Our target is a bacterial propane 2-monooxygenase, represented by this sequence: MTNPQATPRSRQRALKTWSAFGNLGRRPTEYEILTHGLNHTTGRPVPLEMGPDVHGNVWLREHRDATRLRCADWDAFRDPDAMTYGKYVAQQDDQETYVEGLLEQFEREDHDATLGSEAVALLRRALAPSRYLAHGQQMLSAYLQQLASSSYVANCAAFQTADQLRRVQLTAYRTTQLRSAHPRAGFATGERQDWEGADDWQPIRRAVELALVEFDWDRAFVVTNLVVKPVADLLTLSELGRQCAEAGARLDALILENLWIDAQRGWRWTAALTRFLLADEANREVLQGHLDEFAPLGDAMAGSGGRLLATGSGRDAAEIAAAVRTRWGALLAEAGLATAAGPGAGRL

Our starting design is an 86-residue minibinder: HFFFFFFDEDTYFIYLFFIIRFLKRFLSRFSRDGSSPRSQRYLKKLLKKMRSEFRNFPSDGPDFRDLFRELEEIIEFFERHFKNNR

Modelled complex:
Amino acid sequence: MTNPQATPRSRQRALKTWSAFGNLGRRPTEYEILTHGLNHTTGRPVPLEMGPDVHGNVWLREHRDATRLRCADWDAFRDPDAMTYGKYVAQQDDQETYVEGLLEQFEREDHDATLGSEAVALLRRALAPSRYLAHGQQMLSAYLQQLASSSYVANCAAFQTADQLRRVQLTAYRTTQLRSAHPRAGFATGERQDWEGADDWQPIRRAVELALVEFDWDRAFVVTNLVVKPVADLLTLSELGRQCAEAGARLDALILENLWIDAQRGWRWTAALTRFLLADEANREVLQGHLDEFAPLGDAMAGSGGRLLATGSGRDAAEIAAAVRTRWGALLAEAGLATAAGPGAGRL
Amino acid sequence: HFFFFFFDEDTYFIYLFFIIRFLKRFLSRFSRDGSSPRSQRYLKKLLKKMRSEFRNFPSDGPDFRDLFRELEEIIEFFERHFKNNR
Repeated sequence: MTNPQATPRSRQRALKTWSAFGNLGRRPTEYEILTHGLNHTTGRPVPLEMGPDVHGNVWLREHRDATRLRCADWDAFRDPDAMTYGKYVAQQDDQETYVEGLLEQFEREDHDATLGSEAVALLRRALAPSRYLAHGQQMLSAYLQQLASSSYVANCAAFQTADQLRRVQLTAYRTTQLRSAHPRAGFATGERQDWEGADDWQPIRRAVELALVEFDWDRAFVVTNLVVKPVADLLTLSELGRQCAEAGARLDALILENLWIDAQRGWRWTAALTRFLLADEANREVLQGHLDEFAPLGDAMAGSGGRLLATGSGRDAAEIAAAVRTRWGALLAEAGLATAAGPGAGRL
Repeated sequence: HFFFFFFDEDTYFIYLFFIIRFLKRFLSRFSRDGSSPRSQRYLKKLLKKMRSEFRNFPSDGPDFRDLFRELEEIIEFFERHFKNNR
């Protein structure tokens, strides 16, 4: 792959702005200009970073280097959304403007006061404690960002981290509003106890906590982005949103639908990176092997999540769990991994 | 403190370290890129939430004290930046 002859101005001769990209043979996009070479460093002092010898930077170098994945050039990966920091914040501002409009409209309609007992119970047991799940996903995503081997991957994980900060804020705000409308339902007082002790939360909590101790890049990427996050997002955004709509919790159904847009972007870069890595077939055994090892965590999450989300008026726990397992398997197949529903699917 | 029952202090410190580093990098990118006023409001809301959350952690350990000092310096830097820029 060589630069065509750098003749007068017709090729711009890979102007000086192109030297950071090597022999690209074309003008870099704005996304590439704003992204390339901008990952953090762990090996030398730089402004606004802790020094190279602090425990965290030694840790990052060790666990980045421990990956079993082979990649000749991490800088060849591209986010399918071409997301930049400015574009991300502009899109998030648009989404927040929409959600602020929903909050204002439904407050004028006194929506929360009109919720039936089934909707209140669903929001109390499934929506409000999910801020703890979002906090765990924030930590998992920030770790992936710090370990990333290129700015293209690091930015994807950074925006994934920021998505979780948004979820924590919105979920906390809704919990406070629901406390005001239903002061005896246990909003704003019971969520930690549910996360730490409610039976149907424990397989989800366990999956998050087991993911938090997977420190090597390849294992952390698989357990987080191919197992825990997609199953959690299917449960707590997509399927919970459907259950909220059926139970009459229309505001939360619409908010969760908007948060699902963020989750779909998170899946797109996940699938793209997985396919990028699968271009080296040696990586298939590594990715599939880790997925097979961690898939039981996702399967347990789907089962307990089905029980968590089931309502008397809606789908039962088995129907929800089956839908999650089927959709998760379809996502994995889209990413190029070798099962229709993932390992362990179909046993229940 | 949703993880304090399952992690030793070293594991918890590492994840707190990564959150603070994420914040430093994420915010410095927006200060250099010149965010819109609405985007700056969004970022200020995130900073306020992070500051409140970390302020409630135990801070008398030497490793935690240094991390919290860095977080406050980052927040003060961005608060000055947003006040001084139009």

The site is largely helical. The binder's first helix lies across target residues including W59, M139, Y143 and Y85, its second helix meets the target near D93 and L165, and its N-terminal loop reaches toward the target's E209. Every structure and binding change here is computed from modelled interfaces, not measured.

We begin with R25→Y/F30→N, in the first helix. R25 hydrogen-bonds to the target backbone at L38 and N39, and F30 rests on the target's V89. With this pair, predicted binding improves. Y25 lies against the target's H40, Q145 and A158 and hydrogen-bonds to N155, while N30 bonds to the target's Y85. Both combine packing with a polar contact, so either could be responsible. This becomes the running best.

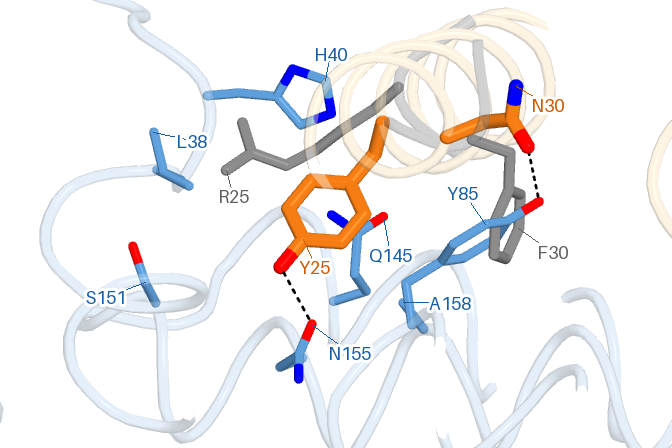
R25→Y/F30→N near target H40, Y85 and N155, with old side chains gray, new ones orange and target residues blue. The close-ups each come from a single predicted structure, whose polar contacts are dashed; some don't hold up in repeat predictions, and the text doesn't count them.

Next comes F18→H/Y25→N. F18 sits against the target's L60, Y143 and Q146, and Y25 holds the spot we just described. Were the binder to take on both, the predicted result would be a large loss of binding. No reliable bound arrangement emerges, so we can only suspect that smaller polar groups cannot replace those rings. We keep neither.

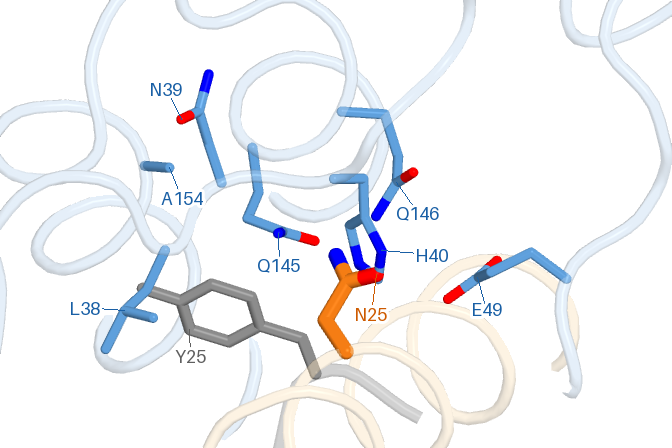
Y25→N, laid onto the earlier design's pose, near target N39, H40 and Q145.

Now consider F5→G/I14→L. F5, in the N-terminal loop, has no stable partner, and I14, in the first helix, touches the target's H55 and W59. Relative to the running best, the pair makes a better predicted binder. L14 keeps the same partners, and G5 only grazes the target's R205 and E209. The contacts offer no clear explanation, but both substitutions go forward.

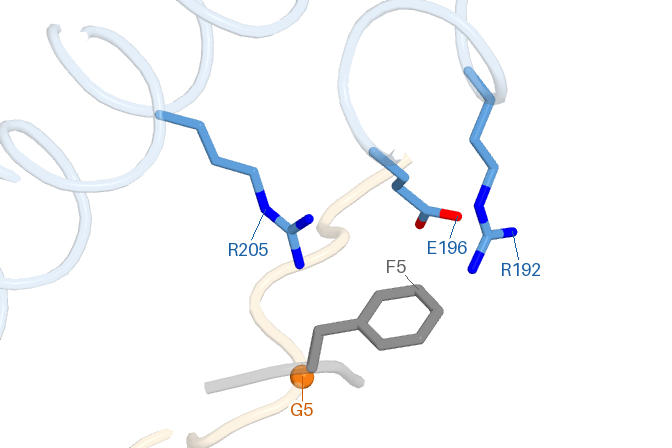
F5→G near target R192, E196 and R205.

Next door is F4→V, replacing a ring that lies on the target's E209 and L212. What this does to computed binding is leave it about as is. Valine just brushes the target's R205 and E209, while the binder's F3 picks up the target's M139, perhaps compensating. We stay with F4.

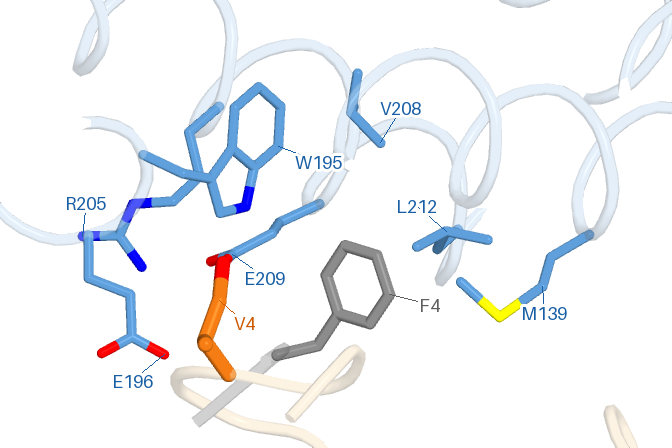
F4→V near target R205, E209 and L212.

Then we have F6→Y/Y42→L. F6 touches the target's E209 and V213, and Y42, in the second helix, covers the target's Y88, V89 and Q92. With these installed, we expect an inferior binder. Y6 hydrogen-bonds to the target's R206 and touches L210, while L42 retains only V89. The smaller side chain at 42 may be the cost, though we cannot separate the two. Both are dropped.

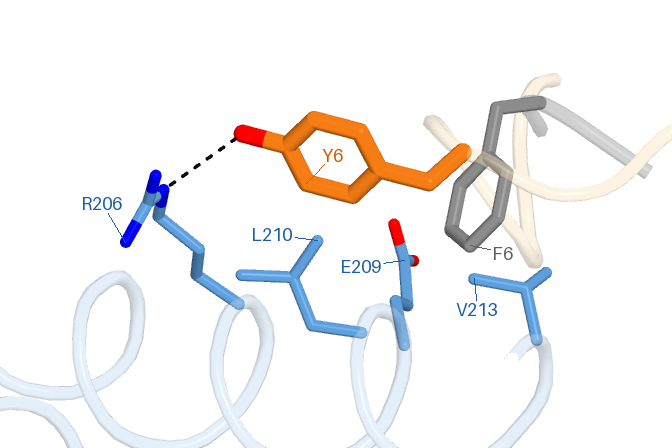
F6→Y near target R206, E209, L210 and V213.

Also in the second helix, R38→N replaces an arginine that forms salt bridges with the target's D93 and D94 and bonds to the backbone of A90. Once it is made, the modelled binder holds the target more loosely. N38 finds no lasting contact, probably being too short and lacking the charge this acidic patch suits. New salt bridges from the binder's K45 and K49 apparently fall short, and R38 stays.

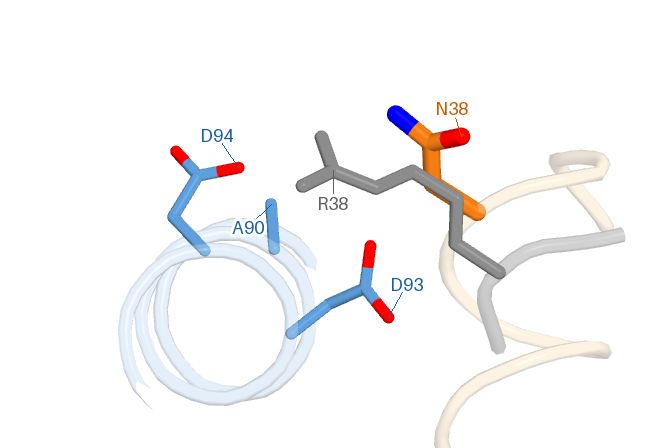
R38→N near target A90, D93 and D94.

The next trial, F2→T/G34→V, changes two loop residues. F2 leans on the target's H135 and M139, and G34 skims the target's Y85. With this pair, predicted binding weakens sharply, and the binder cannot be placed with confidence. Losing the ring could matter, as could forcing a branched residue into a glycine's turn. The running best stands.

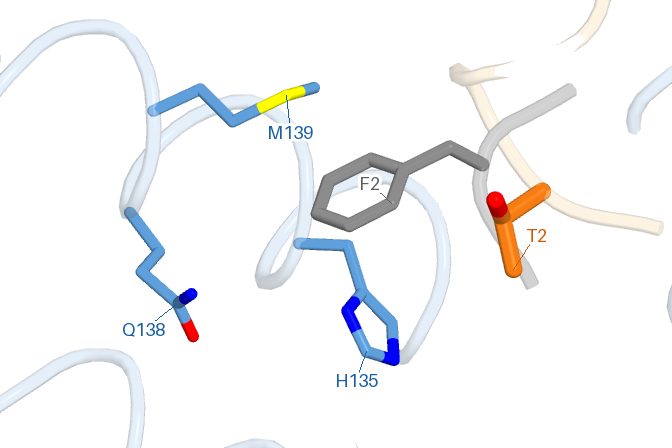
F2→T near target H135, Q138 and M139.

R21→M/R41→Y exchanges two arginines. R21, in the first helix, pairs with the target's E49 and hydrogen-bonds to H40, N57 and Q146; R41, in the second, pairs with the target's D93. Were the binder to accept both, we would expect a severe loss of binding. There is no trustworthy structure to inspect, but neither replacement can form a salt bridge, a plausible cause. Both arginines remain.

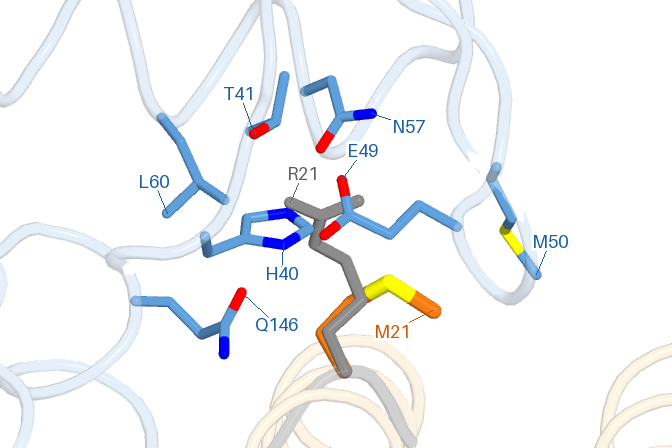
R21→M near target H40, E49, N57 and Q146.

Farther along the first helix, R29→L replaces an arginine resting against the target's L38 and Y85. Relative to the running best, this gives a better binder in the prediction. L29 nestles against the target's Y85 and F159, and the binder's R32 gains contacts with the target's L34 and H36 backbone. That aromatic surface probably prefers a hydrocarbon to a charge. We carry L29 forward.

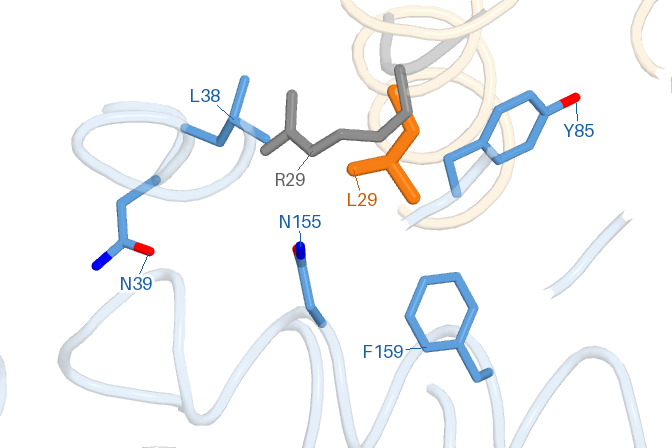
R29→L near target L38, Y85 and F159.

Now take R32→S/Y42→L. R32 touches the target's L34 and L38 and bonds to the H36 backbone, while Y42 spans the target's Y85, Y88, V89 and Q92. What the pair does to modelled binding is weaken it greatly. S32 scarcely reaches L34, and L42 keeps only Y88. Both shed contacts, so they may share the blame, and we keep neither.

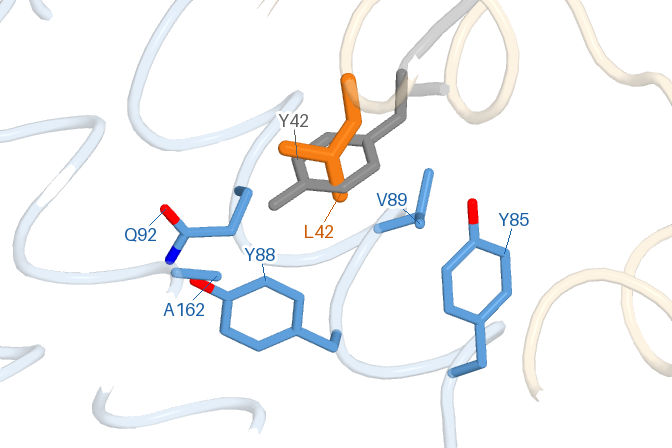
Y42→L near target Y85, Y88, V89 and Q92.

In the third helix, E70→V alters a residue at the fringe of the target's L48 and M50. With it installed, the binder is predicted to prove roughly equivalent. Valine makes no consistent contact, suggesting this position contributes little to the interface. E70 remains.

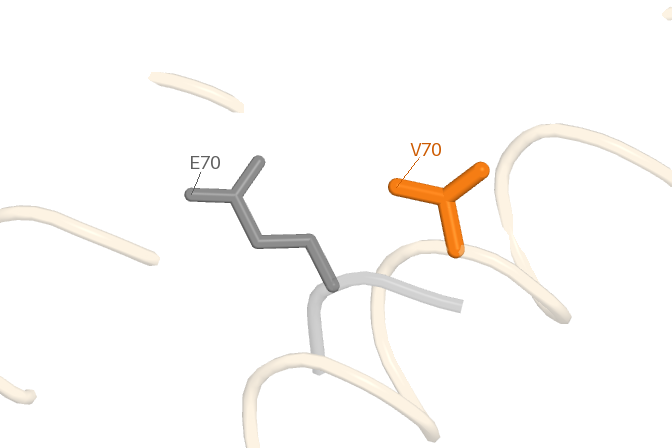
E70→V, with the old binder laid onto the new pose and no target residue close enough to draw.

F57→T changes a loop residue in glancing contact with the target's H135. Once it is made, the binder is computed to bind more tightly. T57 has no regular partner; elsewhere, the binder's K24 gains the target's E49, and the binder's E53 loses its hydrogen bond to H135. These shifts do not readily explain the gain. T57 joins the running best.

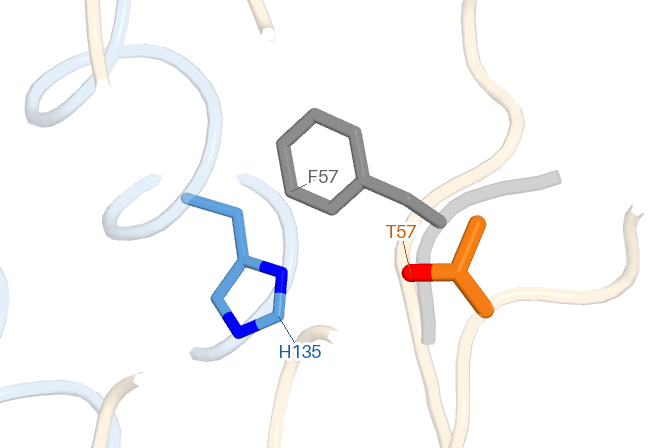
F57→T near target H135.

We return to the first helix for Y25→Q. The tyrosine lies among the target's L38, Q145, A154 and A158 and bonds to N155. With glutamine, predicted binding falls steeply. Q25 does hydrogen-bond to the target's E49, Q145 and Q146, but it leaves the surface around A154 and A158, and the binder's L29 loses the target's F159. New polar contacts seem a poor trade for a well-seated ring, so Y25 stays.

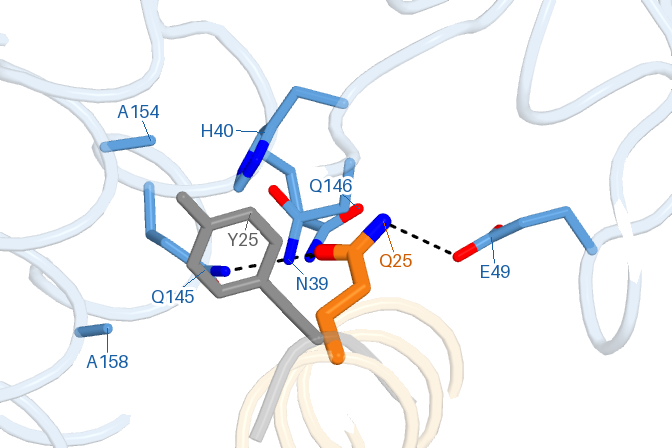
Y25→Q near target E49, Q145, Q146 and A158.

In N30→P/E53→K, N30 starts out bonded to the target's Y85, and E53, in the second helix, to the target's Q138. Were the binder to take on both, the computed result would be a loss of binding. K53 bonds to H135 and Q138, while P30 touches Y85 without the hydrogen bond. Proline may also strain the first helix, though its effect is not isolated. Neither goes forward.

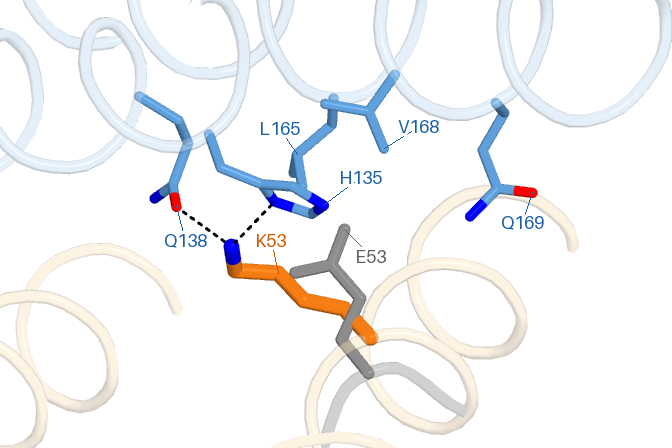
E53→K near target H135 and Q138.

Next is Y15→W, in the first helix. Y15 fits against the target's M139, Y143 and L212 and hydrogen-bonds to the L212 backbone. Relative to the running best, tryptophan makes a poorer predicted binder. It keeps the same neighbours but loses that bond, perhaps because the larger ring cannot aim its donor suitably. We retain Y15.

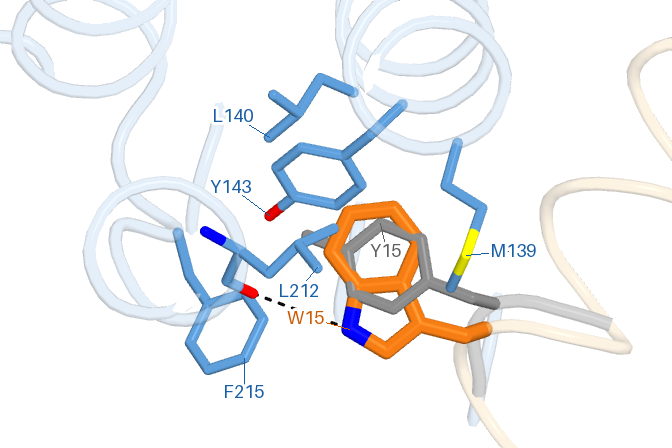
Y15→W near target M139, Y143 and L212.

Y15→H/F26→L changes that same tyrosine along with F26, which contacts the target's Y85, A158, F159 and A162. What this pair does to predicted binding is strengthen it. H15 preserves both the packing and the L212 backbone bond, while L26 has no persistent contact. The binder's F18 gains the target's W59 and Q146, and its I19 gains the target's M139. Smaller side chains may let the helix settle, though neither earns the credit alone. Both are kept.

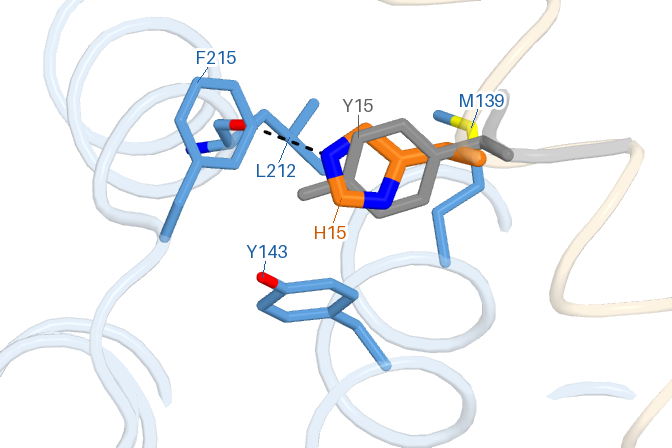
Y15→H near target M139, Y143 and L212.

That gives us the overall best, carrying F5→G/I14→L/Y15→H/R25→Y/F26→L/R29→L/F30→N/F57→T. Its interface is modelled with confidence, and it is predicted to bind far better than the start. Here is its sequence: HFFFGFFDEDTYFLHLFFIIRFLKYLLSLNSRDGSSPRSQRYLKKLLKKMRSEFRNTPSDGPDFRDLFRELEEIIEFFERHFKNNR

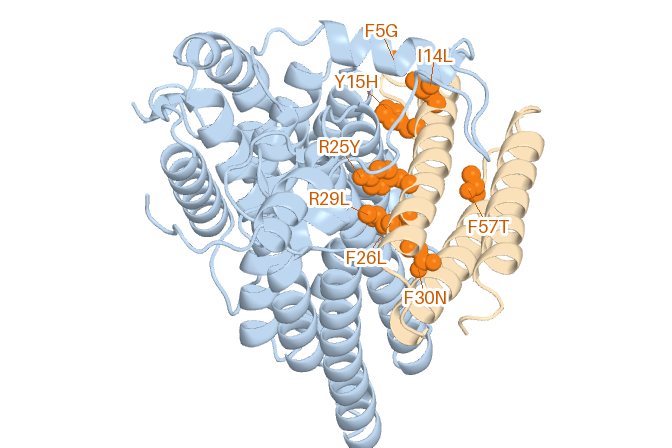
The final complex, with the target pale blue, the binder pale orange and side chains that differ from the start as orange spheres.

So what does this target want? The predictions favor an interface carried by the binder's first helix: a ring at 15 that can hydrogen-bond to the target's L212 backbone, tyrosine at 25 beside the target's N155, and leucine at 29 against the target's Y85 and F159. In the second helix, they favor a long, positive side chain at 38, facing the target's D93. Paired substitutions suggest, less firmly, keeping aromatics at binder positions 18 and 42, arginines at 21 and 32, and a hydrogen-bonding residue at 30.

The predictions discourage trading the ring at 25 for an amide, putting tryptophan at 15, or shortening and neutralizing 38. Yet not every ring is needed, since the favored design does without phenylalanine at 5, 26, 30 and 57.